Interviewer: The target is the RQC P-site tRNA stabilizing factor from Clostridia: MRLDKFLKLSRLIKRRTVAKEACDKGMVSVNGKVAKAGDILKVGDIIEIDFGTRVIKAEVLDLKEHALKEDAEKMYRLI

The starting antibody Fv has a heavy chain (HC) and a light chain (LC), each numbered sequentially: VH: QVQLKQSGPGLVQPSQSLSITCTVSGFSLTNNFVHWVRQSPGKGLEWLGVIYIGGPTDYNTPFTSRLSINKDNSKSQVFFKMNSLQSNDTAIYYCARGKLGNILIFDYWGQGTLVTVSA VL: DILLTQSPVILSVSPGERVSFSCRASQSIDYYLHWYQQRTNGSPRLLIKYTNQLVSGIPSRFSGSGSGTDFTLSINSVESEDIADYYCQQTFQLPLTFGAGTKLELK

Backbone model:
Amino acid sequence: MRLDKFLKLSRLIKRRTVAKEACDKGMVSVNGKVAKAGDILKVGDIIEIDFGTRVIKAEVLDLKEHALKEDAEKMYRLI
Amino acid sequence: QVQLKQSGPGLVQPSQSLSITCTVSGFSLTNNFVHWVRQSPGKGLEWLGVIYIGGPTDYNTPFTSRLSINKDNSKSQVFFKMNSLQSNDTAIYYCARGKLGNILIFDYWGQGTLVTVSA
Amino acid sequence: DILLTQSPVILSVSPGERVSFSCRASQSIDYYLHWYQQRTNGSPRLLIKYTNQLVSGIPSRFSGSGSGTDFTLSINSVESEDIADYYCQQTFQLPLTFGAGTKLELK
């Protein structure tokens, strides 16, 4: 699953414009390396998003495409 | 070894432009952020702006109309340009590194460039 | 903009004494307060990040505490190499702001 699609489906970043800005600014890393929107995720990947004013760190748990909003929080675990 | 090396000191006439080149080594501009900070007797340390890994910038509001930060990743260079200098722009100008995980905290600084604007 | 007020302006101490530097924020900044050292003719050097996290390579005699609006940098036994100006910085919001500094001098 692409990083940008994961961020959208998981709602790890609630506002889509903020998620796009973070990727464009290079604020997102996967396993300690700066990531692009098109990077392919796997289960167990560690995503870090550094907004400067706060940092979000999460482990990828599930990459299934879910239709329900309630399933979005099950896609990751906050660290 | 991480290093930020700045172009030398400058005397600038009122209303002219300031240009400083920050050349970095020991890290890549594709993985790190560069900030600019100045230090003056009147205002102390003052954050001017940042260039992000991807190329976007944020500027401190008073400088938005006259500040431009650019970079060349392949040359490991960051370019600072400020227009319309006045005497109160006399300061030491620094480039400083923010790294992913701590993008707004400056773990390495350049040596500083003293800029004097003649009265 | 978030104002950071440092006090006192100057600290005069004898070698081996404990010293504390105060930084007060105009609004809560949680723990998003960082400390820098600047020796004469030098560039700022990061000492402590996020209130109390000692940066690698910084001597353990430095420590930080506080939260919200009131923050403290401490040196538990001052050495001659600690003669410098000390600045706090907040990263809670843009624009980033610094305190005016506290000068440490030895008697």

How does it sit?

Designer: HC Y52, I53, P56 and D58 gather around target K25. The third HC loop lies over target M27, D50 and G52, while LC Y32 meets target T53. All structures and outcomes here are computed predictions, not measurements.

Interviewer: What's the verdict on HC I53->Q/LC Q93->Y?

Designer: Unfavorable: weaker predicted binding. HC I53 packs against target G26 and V34 and shares a backbone hydrogen bond with K25; LC Q93 only grazes target T53. The variant has no reliable pose, and neither edit can be singled out.

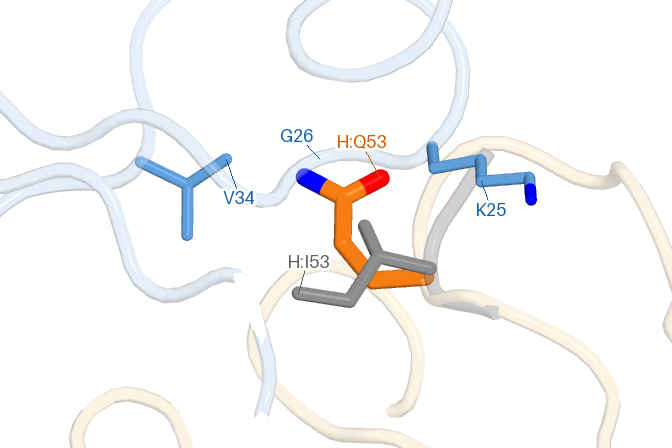
HC I53->Q by target K25, G26 and V34, with the old side chain gray, the new orange and the target blue. Only one of the repeated predictions is pictured each time, with dashes for its possible hydrogen bonds; some don't hold up in repeat predictions, and the text doesn't count them.

Interviewer: How does HC I53->W compare with the template, our best design so far?

Designer: Its predicted affinity falls far short. Its placement is uncertain, but tryptophan may be too bulky beside target G26 and V34.

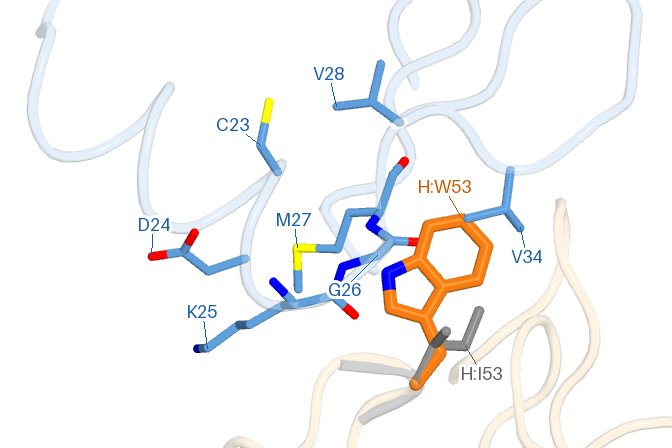
HC I53->W overlaid on the template's pose, near target K25, G26 and V34.

Interviewer: Evaluate HC Y52->R/HC L100->I/HC G101->I/LC F92->L.

Designer: It probably underperforms by a wide margin. In the template, HC Y52 and L100 cover target M27, HC G101's backbone bonds to target D50, and LC F92 brushes target T53. No dependable pose emerges to show which contacts suffer.

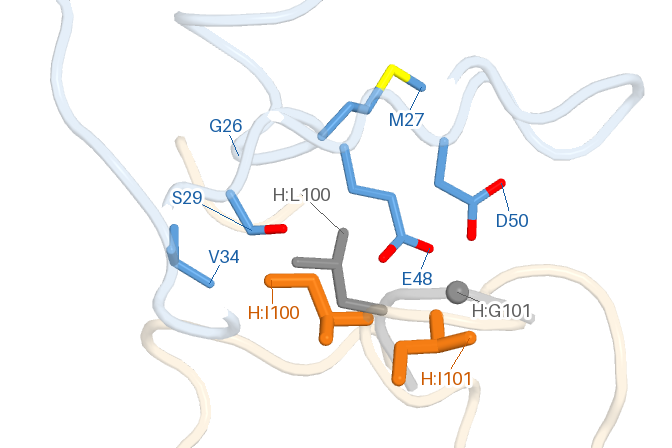
HC L100->I/HC G101->I overlaid on the template's pose, near target M27 and D50.

Interviewer: Stronger or weaker with HC D58->Y?

Designer: Weaker, as modelled. Tyrosine removes the charge that forms a salt bridge with target K25. Its bulk may also matter, though the new geometry is unresolved.

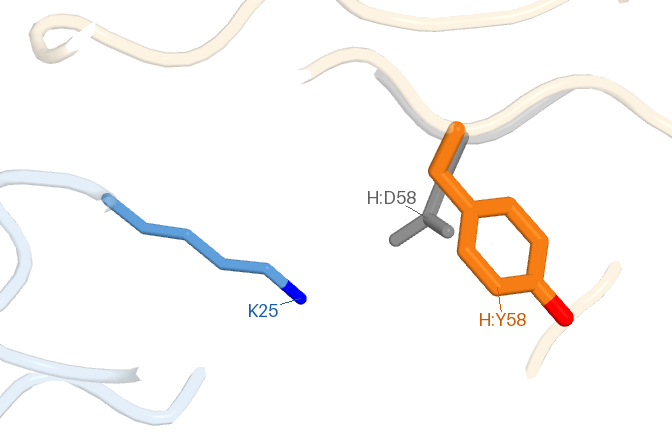
HC D58->Y beside target K25.

Interviewer: Would HC G54->L/HC I103->L outcompete the template?

Designer: Yes, it is predicted to, and it becomes the template. HC G54 hardly reaches target D24, K25 and G26, whereas leucine packs against them. HC L103 keeps isoleucine's contacts with target M27, D50 and G52 and adds a backbone hydrogen bond to D50. HC F33 also settles against target M27. Fuller packing plausibly helps, but either edit could be responsible.

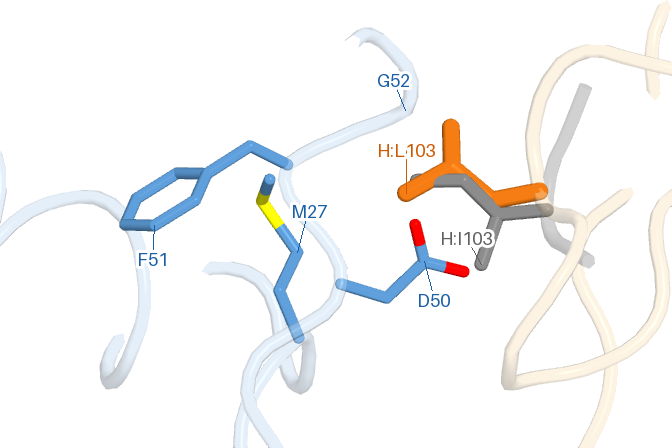
HC I103->L among target M27, D50, F51 and G52.

Interviewer: If I introduce HC P56->D/HC L103->Y, does binding go down?

Designer: Yes, predicted binding drops sharply. HC P56 rests on target D24 and K25, so aspartate might be repelled by D24. Tyrosine might crowd leucine's place by target D50. Without a trustworthy pose, both remain guesses.

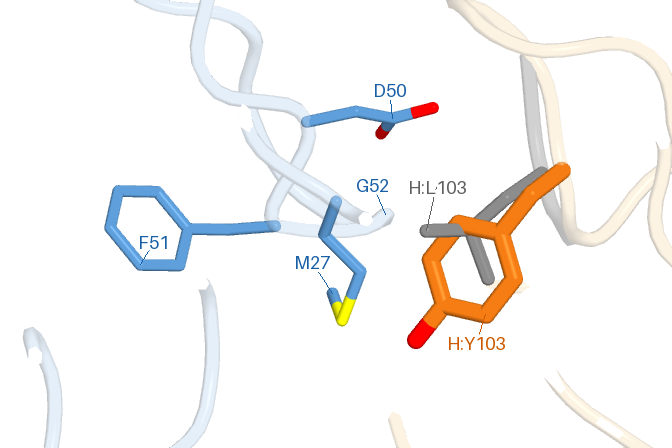
HC L103->Y among target M27, D50, F51 and G52.

Interviewer: What's the verdict on LC F92->L alone?

Designer: Indifferent: no real predicted change, so phenylalanine stays. Either residue merely skims target T53. This suggests that the HC edits caused the loss when it appeared alongside them.

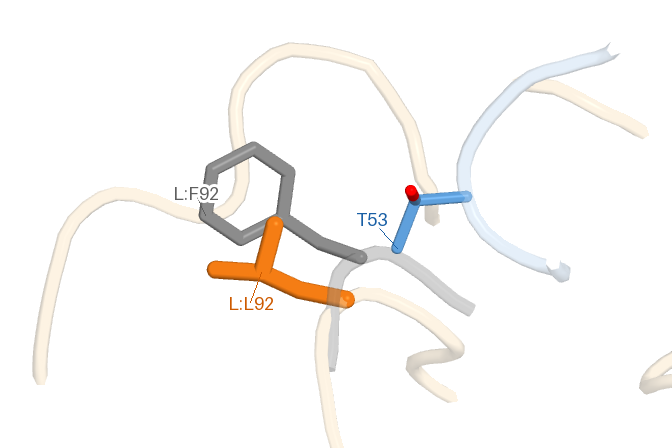
LC F92->L beside target T53.

Interviewer: How does HC N31->L compare in affinity?

Designer: It closely matches the template in the predictions and isn't kept. Both side chains only graze target V34, probably too lightly for added hydrophobicity to help.

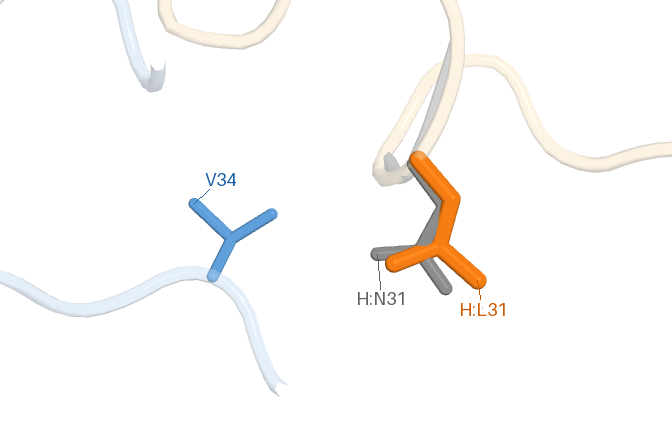
HC N31->L beside target V34.

Interviewer: Evaluate HC L100->F.

Designer: It probably outperforms the template by a lot, and it is carried forward. Leucine packs only against target M27; phenylalanine also reaches V28, S29, V34, E48 and D50. The broad, flat ring seems to cover strand surface that leucine leaves exposed.

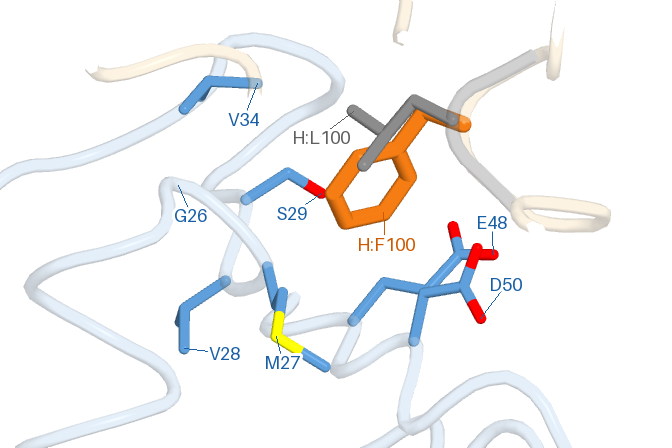
HC L100->F among target M27, V28, S29, V34, E48 and D50.

Interviewer: Stronger or weaker with LC Y31->H/LC Y32->L/LC L94->S/LC L96->S?

Designer: Stronger, by prediction, and all four join the template. LC L32 still lies against target T53 but lacks tyrosine's hydrogen bond to its backbone. The other edited positions make no lasting target contact before or after, and HC L103 loses its packing against target D50. These contacts don't explain the gain.

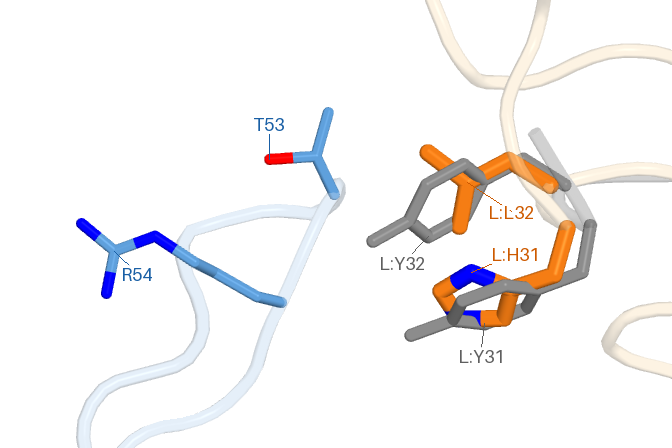
LC Y32->L/LC Y31->H with target T53 and R54.

Interviewer: Would HC D58->S outcompete the template?

Designer: Plausibly not; they look evenly matched in the model, and aspartate stays. Serine trades the salt bridge for a faint touch on target K25. The bridge therefore seems dispensable here, and tyrosine's earlier loss may reflect its size.

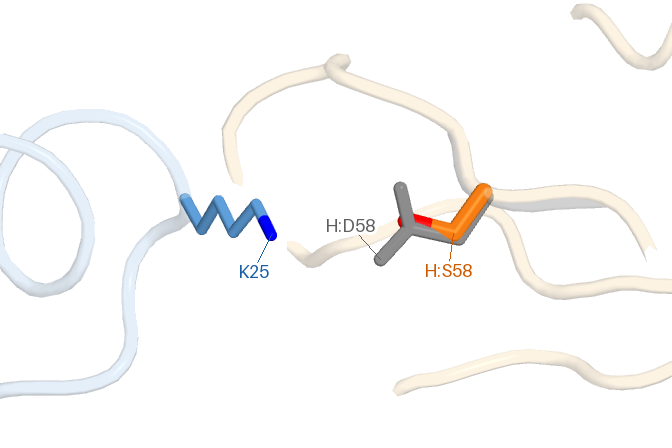
HC D58->S beside target K25.

Interviewer: Does binding go down with HC Y52->R/HC L104->I?

Designer: Yes, it is predicted to fall steeply. HC Y52 lies against target K25 and M27, and HC L104 against target G52. The variant cannot be placed reliably. Arginine beside a lysine could be repelled, which fits both variants carrying it, but neither isolates it.

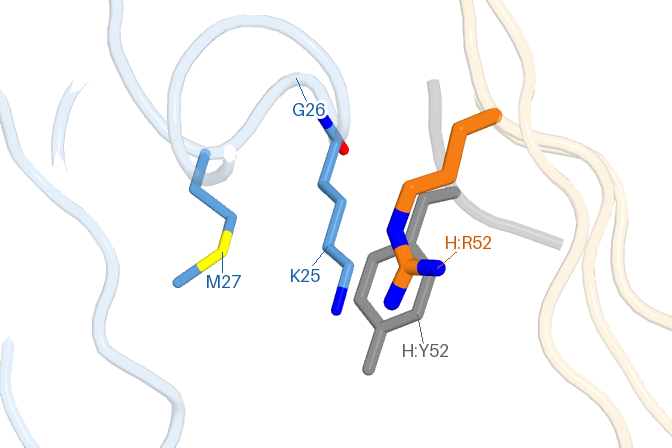
HC Y52->R near target K25, G26 and M27.

Interviewer: What's the verdict on HC I53->K?

Designer: Unfavorable: much weaker predicted binding. Lysine contacts target V34 and G26 and bonds to G26's backbone, but HC positions 53 and 54 both lose their backbone bonds with target K25. HC L54 also leaves target K36, and HC F33 leaves target M27. Together with the glutamine and tryptophan variants, this suggests that a compact hydrophobic residue seats the loop best.

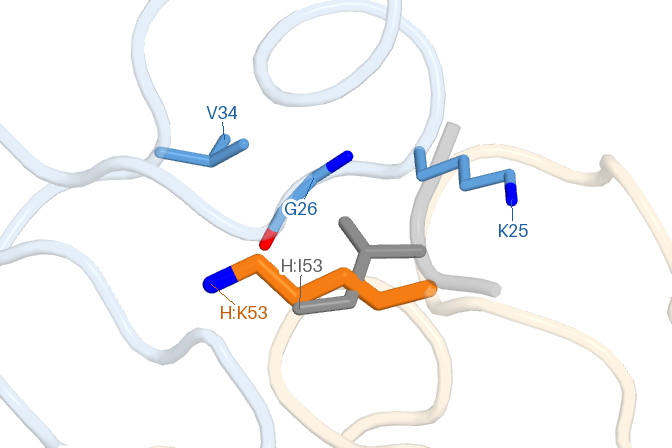
HC I53->K near target K25, G26 and V34.

Interviewer: How does HC Y52->W/HC L103->H compare?

Designer: It falls short in predicted affinity. Histidine keeps the backbone bond to target D50, adds a side-chain bond, and packs against D50 and F51 instead of G52. HC N31 gains a bond to target V34's backbone. However, HC W52 holds target K25 without M27, and HC F33 loses M27 too. Uncovering that methionine may outweigh the new bonds.

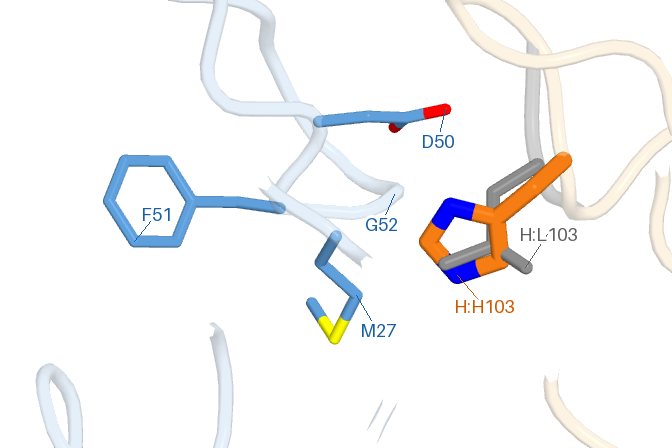
HC L103->H among target M27, D50, F51 and G52.

Interviewer: Evaluate HC L104->I/LC T91->D.

Designer: It probably underperforms badly. Isoleucine retains leucine's contact with target G52, while LC position 91 goes from grazing target T53 to grazing G52 as well. That hardly explains the loss. Partly burying a charge could be costly, as could isoleucine's branching near the backbone.

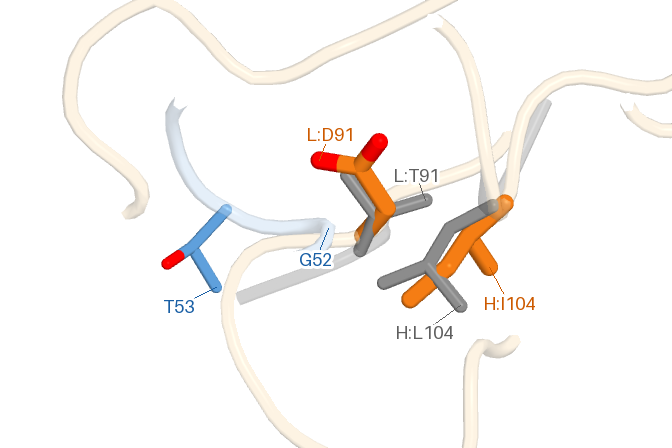
HC L104->I/LC T91->D near target G52 and T53.

Interviewer: Which design comes out best overall?

Designer: The one carrying HC G54->L/HC L100->F/HC I103->L and LC Y31->H/LC Y32->L/LC L94->S/LC L96->S. It is predicted to bind far better than the start, with a confidently modelled interface: VH: QVQLKQSGPGLVQPSQSLSITCTVSGFSLTNNFVHWVRQSPGKGLEWLGVIYILGPTDYNTPFTSRLSINKDNSKSQVFFKMNSLQSNDTAIYYCARGKFGNLLIFDYWGQGTLVTVSA VL: DILLTQSPVILSVSPGERVSFSCRASQSIDHLLHWYQQRTNGSPRLLIKYTNQLVSGIPSRFSGSGSGTDFTLSINSVESEDIADYYCQQTFQSPSTFGAGTKLELK

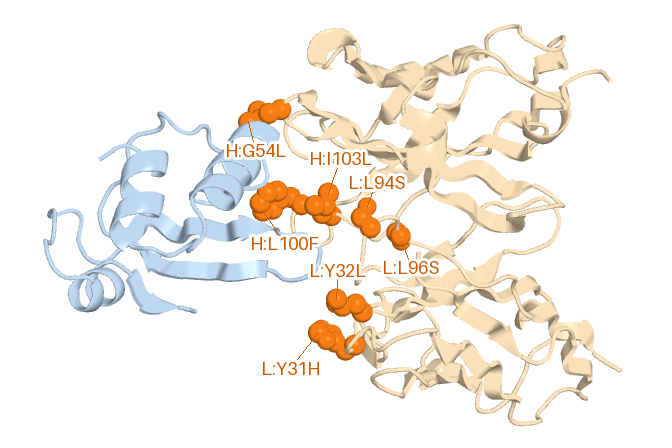
The final complex, with the target pale blue, the binder pale orange and side chains changed from the start as orange spheres.

Interviewer: What does this target want from a binder?

Designer: The predictions favor hydrophobic cover around target M27, flanked by backbone hydrogen bonds to K25 and D50. The clearest gain is an aromatic ring at HC 100, with HC F33 and Y52 sharing the methionine.

Near target K25, they favor compact, nonpolar HC I53 alongside L54 and P56, and a small residue, aspartate or serine, at HC 58. On the other side, the backbone of HC 101 to 103 holds target D50, leucines at HC 103 and 104 cover target G52, and LC L32 meets target T53.

They disfavor tryptophan or lysine at HC 53 and tyrosine at HC 58. Combined edits also cast doubt on replacing HC Y52, rings at HC 103, isoleucine at HC 104, and aspartate at HC 56 or LC 91.